# A nanobody against the thioredoxin domain of EUG1

The target is the thioredoxin domain of the protein disulfide-isomerase EUG1 from Saccharomyces cerevisiae.

Target sequence: YREGTAKPIVKSEEIPKEQKSNVYKIVGKTHDDIVHDDDKDVLVKYYATWCIHSKRFAPIYEEIANVLASDESVRDKILIAEVDSGANDILSFPVTGYPTIALYPAGNNSKPIIFNKIRNLEDVFEFIKESGT

Starting nanobody, numbered sequentially: QVQLQESGGGLVQAGGSLRLSCAASGSTSRFIAMGWYRQAPGKEREFVAGIYSDGGTYYADSVKGRFTISRDNDTVYLQMNSLKPEDTAVYYCAASKLAGERYLRQAKYWGQGTQVTVSS

Backbone model:
């Protein structure tokens, strides 16, 4: 129910002043600007803080980011990122399950490629190689 | 090709003011973070001020209350008031597609610098 001239509310966290991890924290108001990058593939974990599957995968996802950040040949070609879907509205890509892992290849202006294999380090690396640039 | 061009530097007496500007051109997408660094002779480049695309601002403690960063699209400004001799440095503009001080410090895009000299 809305009255008259009420504006829609699009939820977003504030942009973090610090990035404390090699997993880049995307917020609602930065999402579309970050994931559609001309030079980098962008892998995004859409998670919910109350989801046990998201919590169990988090340390694996962190390790993926750390391995890629330490590899000089690829660290400037891929961004490993996450967004808290409970705290940020992402209207361009509605997520129906958590966690959802999606790859936005460099130069992609359309929908991402969804990861649908087992959530482990090796399968995610293979996905990045096969689906990325 | 992305280019950043600073302007507004110069010589000013202590207690005076200067306004720096930096225009970014050649980018196909918006910069999430823009900001200013400075480097005095013989010292490491240090952060001065940054601003995000949503208008959020942040400052080094040494300039807080004296400097004001602002932004109009991909043009960023630094109003420097109550200038001190220790503010003497080359001021560099930086721009990043990612937010966070770490990413701005490691930014791909930098200006060539503009000299600010504050005489006592």
């Amino acid at each position: 129910y809305r009255e008259g001239t009420a504006k829609p509310i699009v939820k977003s966290e504030e942009i973090p002043k610090e990035q404390k991890s090699n997993v880049y924290k995307i917020v609602g108001k930065t999402h579309d600007d970050i994931v559609h990058d001309d030079d980098k593939d962008v892998l995004v974990k859409y998670y919910a803080t109350w989801c046990i599957h998201s919590k169990r995968f988090a340390p694996i996802y962190e390790e993926i980011a750390n391995v890629l950040a330490s590899d000089e040949s690829v660290r400037d070609k891929i961004l490993i990122a996450e967004v808290d879907s409970g705290a940020n509205d992402i209207l361009s890509f509605p997520v129906t399950g958590y966690p959802t892992i999606a790859l936005y290849p460099a130069g992609n202006n359309s929908k991402p490629i969804i990861f649908n294999k087992i959530r482990n380090l090796e399968d995610v690396f293979e996905f990045i190689k096969e689906s990325g640039t | 090709q992305v280019q950043l061009q600073e302007s507004g530097g110069g010589l000013v007496q202590a207690g005076g003011s200067l306004r720096l500007s930096c225009a970014a051109s050649g980018s196909t997408s918006r910069f999430i973070a823009m900001g200013w660094y400075r480097q005095a002779p013989g010292k490491e480049r240090e952060f001065v001020a940054g601003i995000y695309s949503d208008g959020g601002t942040y400052y080094a403690d040494s300039v807080k209350g004296r400097f004001t960063i602002s932004r109009d699209n991909d043009t960023v400004y630094l109003q420097m008031n109550s200038l001190k001799p220790e503010d003497t440095a080359v001021y560099y503009c930086a721009a990043s597609k990612l937010a966070g001080e770490r990413y701005l410090r490691q930014a791909k895009y930098w200006g060539q610098g503009t000299q600010v000299t504050v005489s006592s």

Every structure and every change in binding described here is computed rather than measured.

## CDR2 and CDR3 along the target's Ile15 loop

The first candidate swaps binder Tyr52 to Leu and Gly100 to Glu, which in the model seems to hurt binding severely. In the starting design, Tyr52 lies against target Ile15 and hydrogen-bonds to the backbone of target Pro16 and Lys17, which Gly100 only grazes. No reliable bound structure emerges to show which swap is responsible.

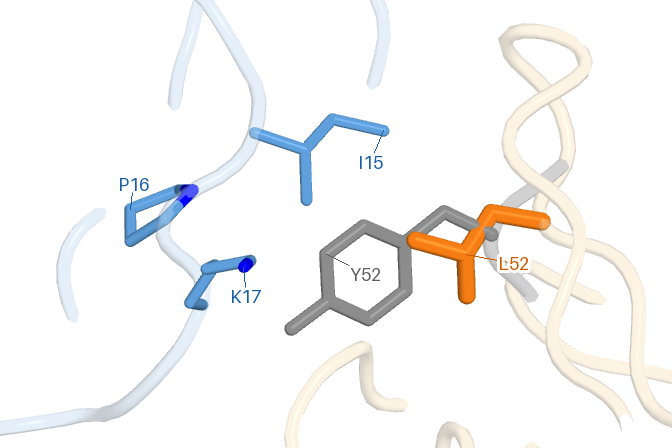
Binder Tyr52 to Leu, with the old side chain gray, the new one orange, and target Ile15, Pro16 and Lys17 blue. Throughout, dashed lines are the polar contacts of just the one model drawn; the discussion ignores those that don't recur across predictions.

If the binder instead takes Tyr52 to Asn, Gly100 to Arg and Glu101 to Asp, the complex is expected to be far less stable. Glu101 originally pairs backbone to backbone with target Lys17, so all three swaps face one target loop. Again the binder cannot be placed with confidence.

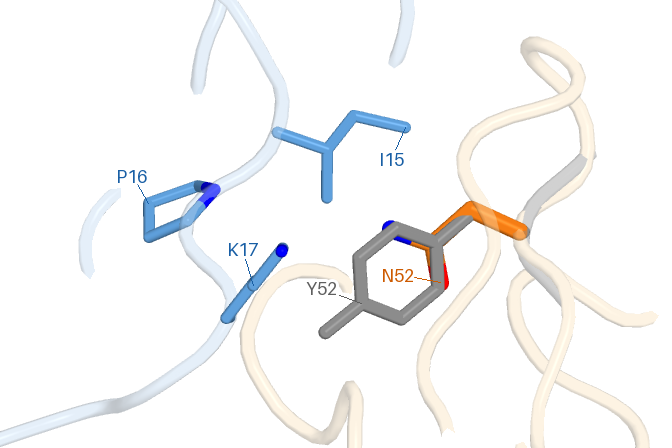
Binder Tyr52 to Asn, laid onto the earlier pose beside target Ile15, Pro16 and Lys17.

Swapping Thr28 to Ser, Tyr52 to Trp and Tyr58 to Lys has essentially no predicted effect. Ser28 drops a hydrogen bond to target Asp38, and Trp52 covers target Ile15 and Lys17 without tyrosine's hydrogen bonds. Two gains may compensate: Lys58 forms a salt bridge with target Glu18, and binder Asp54 bonds to the backbone of target Ile15.

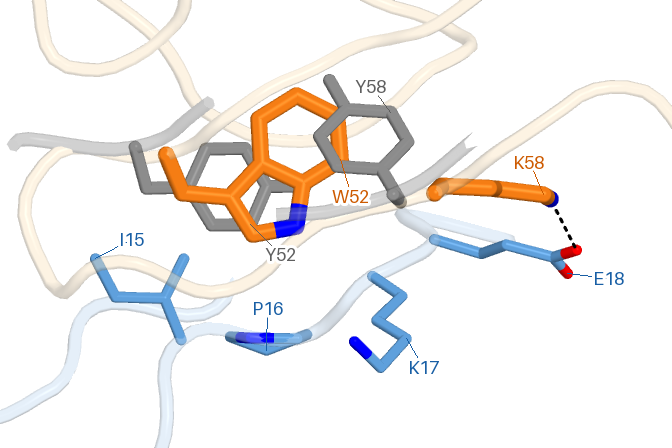
Binder Tyr52 to Trp and Tyr58 to Lys, with target Ile15 through Glu18.

Modeled next are Asp54 to Gln, Ala99 to Leu and Gly100 to Ile, which appear to impair binding greatly. Glutamine lacks the charge that pairs Asp54 with target Lys29, and the added bulk may crowd the place where Ala99's backbone bonds to target Tyr24. Without a dependable structure, both explanations are conjecture.

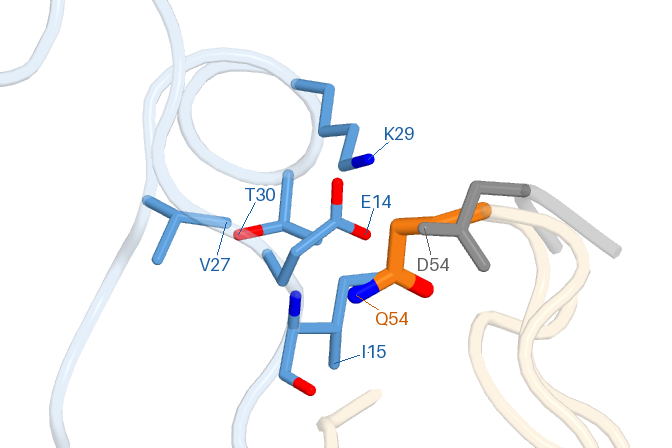
Binder Asp54 to Gln, laid onto the earlier pose near target Glu14, Ile15 and Lys29.

The pair Thr57 to Asp and Ala99 to Gly is predicted to enhance affinity over the starting design, and this candidate becomes the running best. Position 57 makes no lasting contact either way, Gly99 keeps the backbone bond to target Tyr24, and binder Ile32 trades target Asp33 for Ile34. Losing a methyl group may help CDR3 settle, but the contacts do not clearly explain the gain.

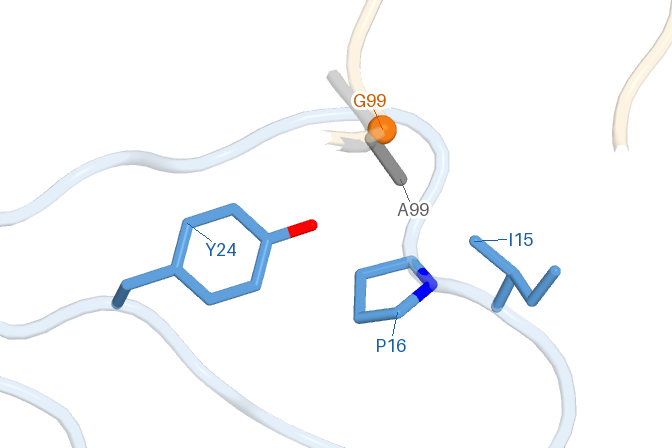
Binder Ala99 to Gly, with target Ile15, Pro16 and Tyr24.

Adding Thr28 to Ile and Glu101 to Asp seems to hurt computed binding. Isoleucine has no hydroxyl to maintain the hydrogen bond to target Asp38. Asp101 keeps the backbone pairing with target Lys17, but its carboxylate lies close to target Glu18, probably a source of repulsion.

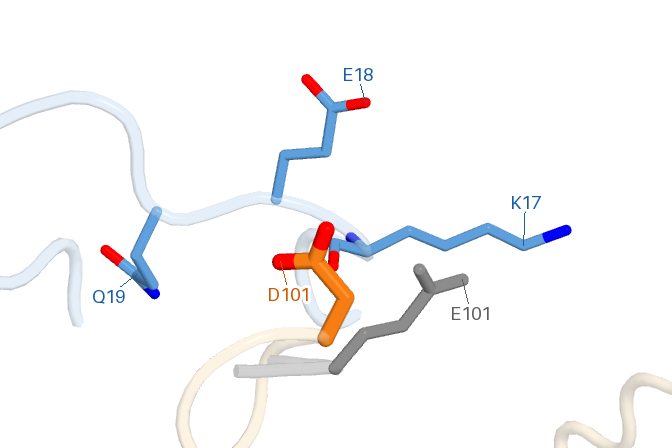
Binder Glu101 to Asp, with target Lys17, Glu18 and Gln19.

## The target's Asp33 helix and nearby Tyr24

With Tyr52 to Arg and Ser53 to Lys, the complex is expected to be less stable. Arg52 still reaches target Ile15, and Lys53 gains a salt bridge with target Asp33. However, binder Thr28 loses its bond to target Asp38 and binder Ile32 leaves target Ile34, losses that may outweigh the new ion pair.

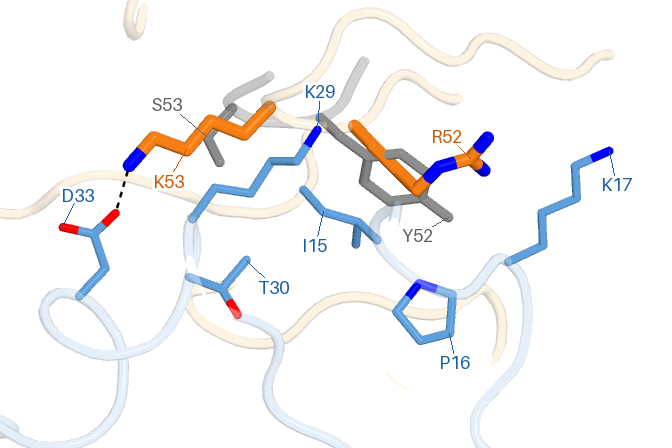
Binder Tyr52 to Arg and Ser53 to Lys, with target Ile15, Lys17 and Asp33.

The combination of Arg30 to Asn, Asp54 to Thr and Gly99 to Leu is computed to be strongly unfavorable. Two salt bridges disappear, from Arg30 to target Asp33 and from Asp54 to target Lys29. Leu99 adds contact along target Lys17 to Gln19, but the binder shifts and its Ile32 comes off target Thr30 and Ile34, suggesting a looser hold on the helix.

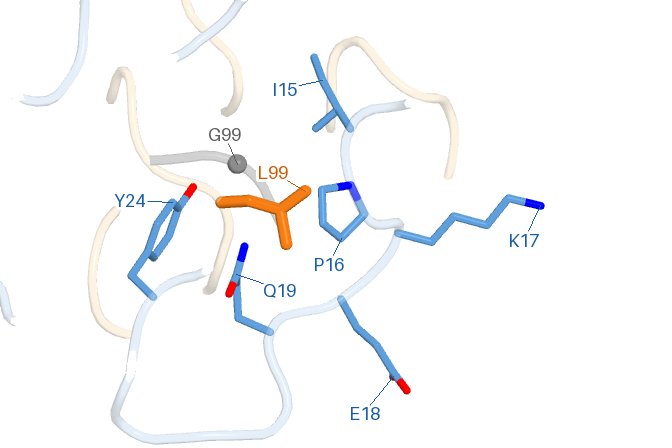
Binder Gly99 to Leu, with target Lys17, Glu18, Gln19 and Tyr24.

Here the model tests Ile32 to Trp and Gly99 to Ser, which appear to impair binding greatly. Tryptophan spreads over target Ile15, Lys29, Thr30 and Asp33, and serine adds a hydrogen bond to target Tyr24. Yet position 32 leaves target Ile34, binder Asp54 leaves target Ile15, and binder Thr28 loses its hydrogen bond. The larger residues may make their contacts at the expense of the overall fit.

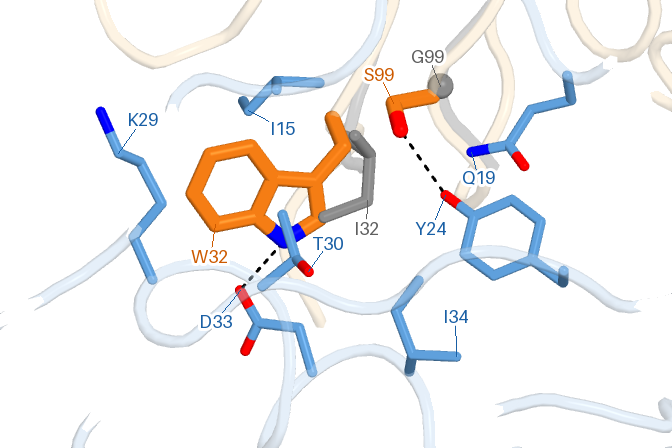
Binder Ile32 to Trp and Gly99 to Ser, with target Tyr24, Thr30, Asp33 and Ile34.

Compared with the running best, Ser29 to Arg, Arg30 to Leu and Leu98 to Phe are predicted to reduce affinity. Arg29 finds target His36 and Asn109, and Phe98 retains leucine's hydrophobic partners, target Tyr24, Ile34 and Leu79. The likelier costs are Arg30's lost salt bridge and the broken backbone bond between binder Glu101 and target Lys17.

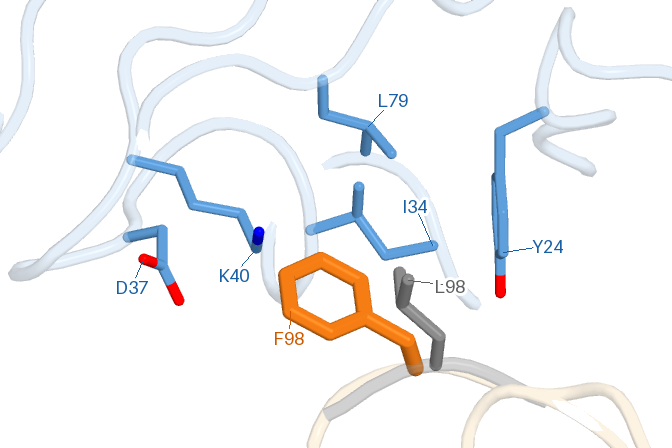
Binder Leu98 to Phe, with target Tyr24, Ile34, Lys40 and Leu79.

## CDR3 beside target Lys17 and Gln19

Swapping Ser53 to Ile, Gly100 to Arg and Arg102 to Glu seems to help modeled binding, and all three enter the running best. Each replaces a residue with only glancing contact. Ile53 rests on target Thr30, Arg100 lies along target Gln19 and Tyr24, and the backbones of Arg100 and Glu102 pair with those of target Gln19 and Lys17. Binder Leu98 takes over the bond to target Tyr24 from Gly99, so CDR3 may have found a better register.

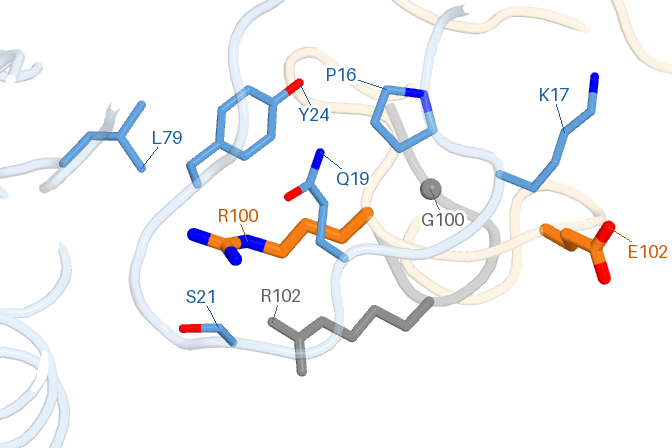
Binder Gly100 to Arg and Arg102 to Glu, with target Lys17, Gln19 and Tyr24.

Once the binder acquires Tyr52 to Leu, Tyr58 to Phe and Glu102 to Arg, the complex is expected to be more stable, making this the running best. Leu52 keeps the contact with target Ile15, while position 58 has no steady partner before or after. Arg102 preserves the backbone pairing with target Lys17 despite their like charges. These contacts leave the gain unexplained, though they show that Leu52, part of the first candidate, can fit in this setting.

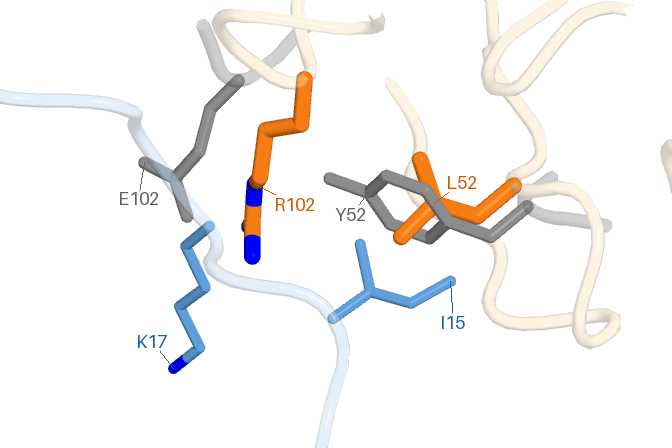
Binder Glu102 to Arg and Tyr52 to Leu, with target Ile15 and Lys17.

## CDR1 and the other loops across the site

The set of Ser29 to Gly, Arg100 to Met and Tyr109 to Lys is predicted to be strongly unfavorable. Gly29 gives up serine's bonds to the backbone of target Asp33 and His36, and Met100 loses the pairing with target Gln19. Position 109 had little contact to lose. The binder shifts and its Arg102 unpairs from target Lys17, so both CDR1 and CDR3 may contribute to the decline.

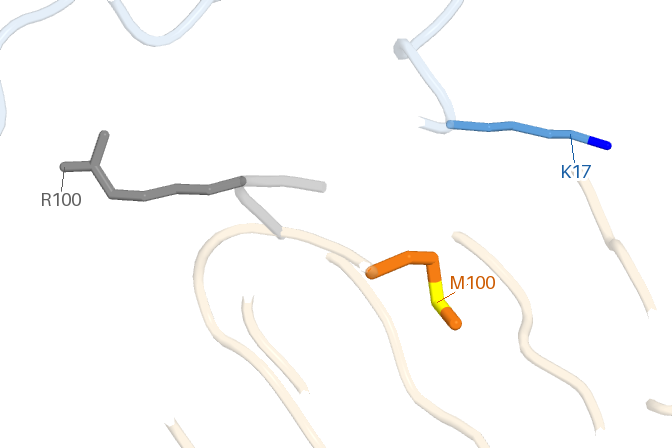
Binder Arg100 to Met near target Lys17, with the old binder laid onto the new pose.

Modeled together, Ser27 to Thr, Arg30 to Ser and Tyr109 to Glu appear to impair binding severely. Positions 27 and 109 were marginal, whereas Arg30 held target Asp33 through a salt bridge, packing and a backbone bond. Ser30 merely brushes that aspartate and binder Ser29 lets go of it too, making position 30 the main suspect.

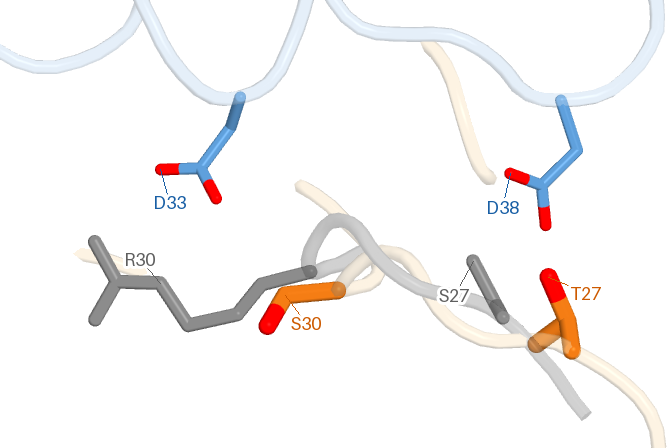
Binder Arg30 to Ser and Ser27 to Thr, with target Asp33 and Asp38.

Thr28 to Ser, Ile53 to Ser and Arg100 to Gly are predicted to roughly preserve affinity, and the running best stays unchanged. Ser28 still bonds to target Asp38, but Ser53 leaves target Asp33 and Gly100 leaves target Gln19 and Tyr24. The binder shifts, and new contacts from its Ile32, Leu52 and Asp54 to target Ile15 and Lys17 may make up the difference.

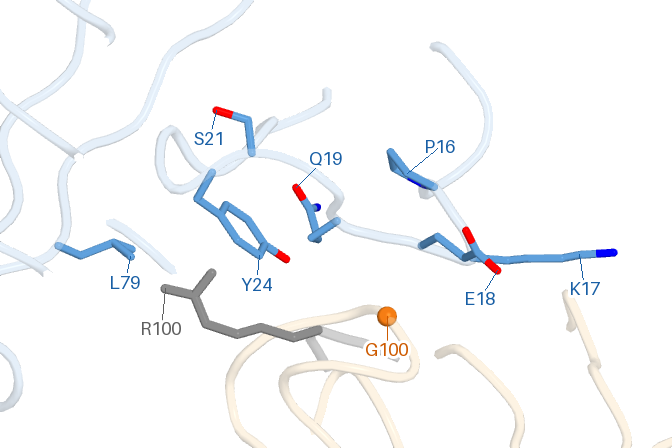
Binder Arg100 to Gly, with target Lys17, Gln19 and Tyr24.

Swapping Leu52 to Tyr, Asp54 to Trp and Arg102 to Lys seems to hurt predicted binding badly, and no trustworthy structure results. Tyrosine occupied position 52 in earlier running bests, and lysine keeps arginine's charge. Suspicion therefore falls on Trp54, which puts a large neutral ring where aspartate paired with target Lys29.

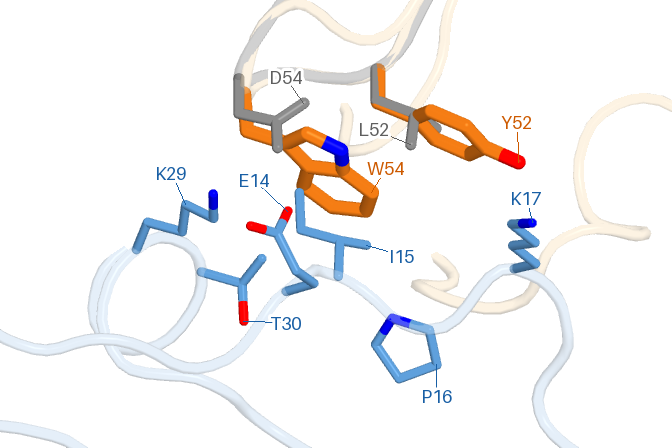
Binder Asp54 to Trp and Leu52 to Tyr, laid onto the earlier pose near target Ile15, Lys17 and Lys29.

Given Thr28 to Arg, Arg100 to Gly and Arg102 to Asp, the complex is expected to be far less stable. The binder shifts, and the three positions lose their hydrogen bonds to target Asp38, Gln19 and Lys17, respectively. Since Gly100 was tolerated earlier, the other swaps or the combined losses are the likelier cause.

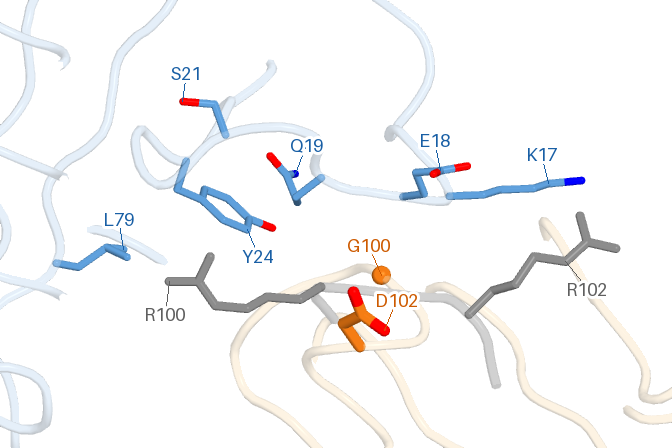
Binder Arg100 to Gly and Arg102 to Asp, with target Lys17, Glu18, Gln19 and Tyr24.

## The whole interface

The best design overall is the candidate that introduces Tyr52 to Leu, Tyr58 to Phe and Glu102 to Arg. It differs from the start by Leu52, Ile53, Asp57, Phe58, Gly99 and Arg100, and is predicted to bind far better, with a confidently modeled interface.

Final nanobody: QVQLQESGGGLVQAGGSLRLSCAASGSTSRFIAMGWYRQAPGKEREFVAGILIDGGDFYADSVKGRFTISRDNDTVYLQMNSLKPEDTAVYYCAASKLGRERYLRQAKYWGQGTQVTVSS

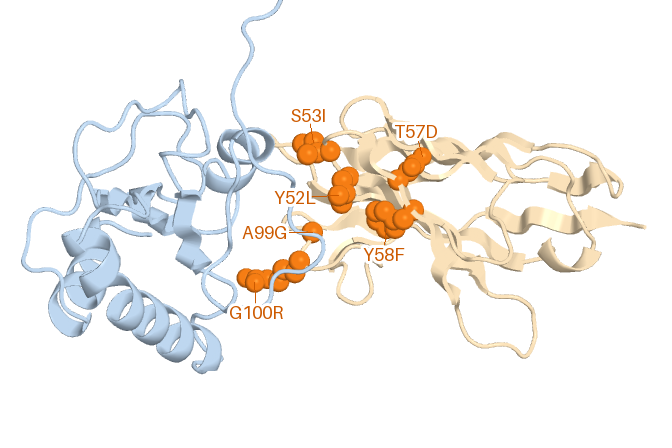
The final complex, with the target pale blue, the binder pale orange and side chains that differ from the start as orange spheres.

Because swaps always come in groups, preferences at single positions are inferences. The predictions most consistently favor complementary charges on the helix: binder Arg30 for target Asp33, and binder Asp54 for target Lys29. They also favor small hydroxyl side chains at binder positions 28 and 29, serving target Asp38 and the nearby backbone. Medium hydrophobic residues supply the packing, with binder Ile32 on target Thr30 and Ile34, binder Leu52 on target Ile15, and binder Leu98 on target Tyr24 and Leu79.

In CDR3, the favored arrangement combines Gly99 with backbone pairing to target Gln19 and Lys17, provided here by Arg100 and Arg102, although neither arginine appears indispensable. The predictions argue against removing either helix salt bridge, adding bulk at binder positions 28, 32 or 99, and gaining new contacts by displacing established ones.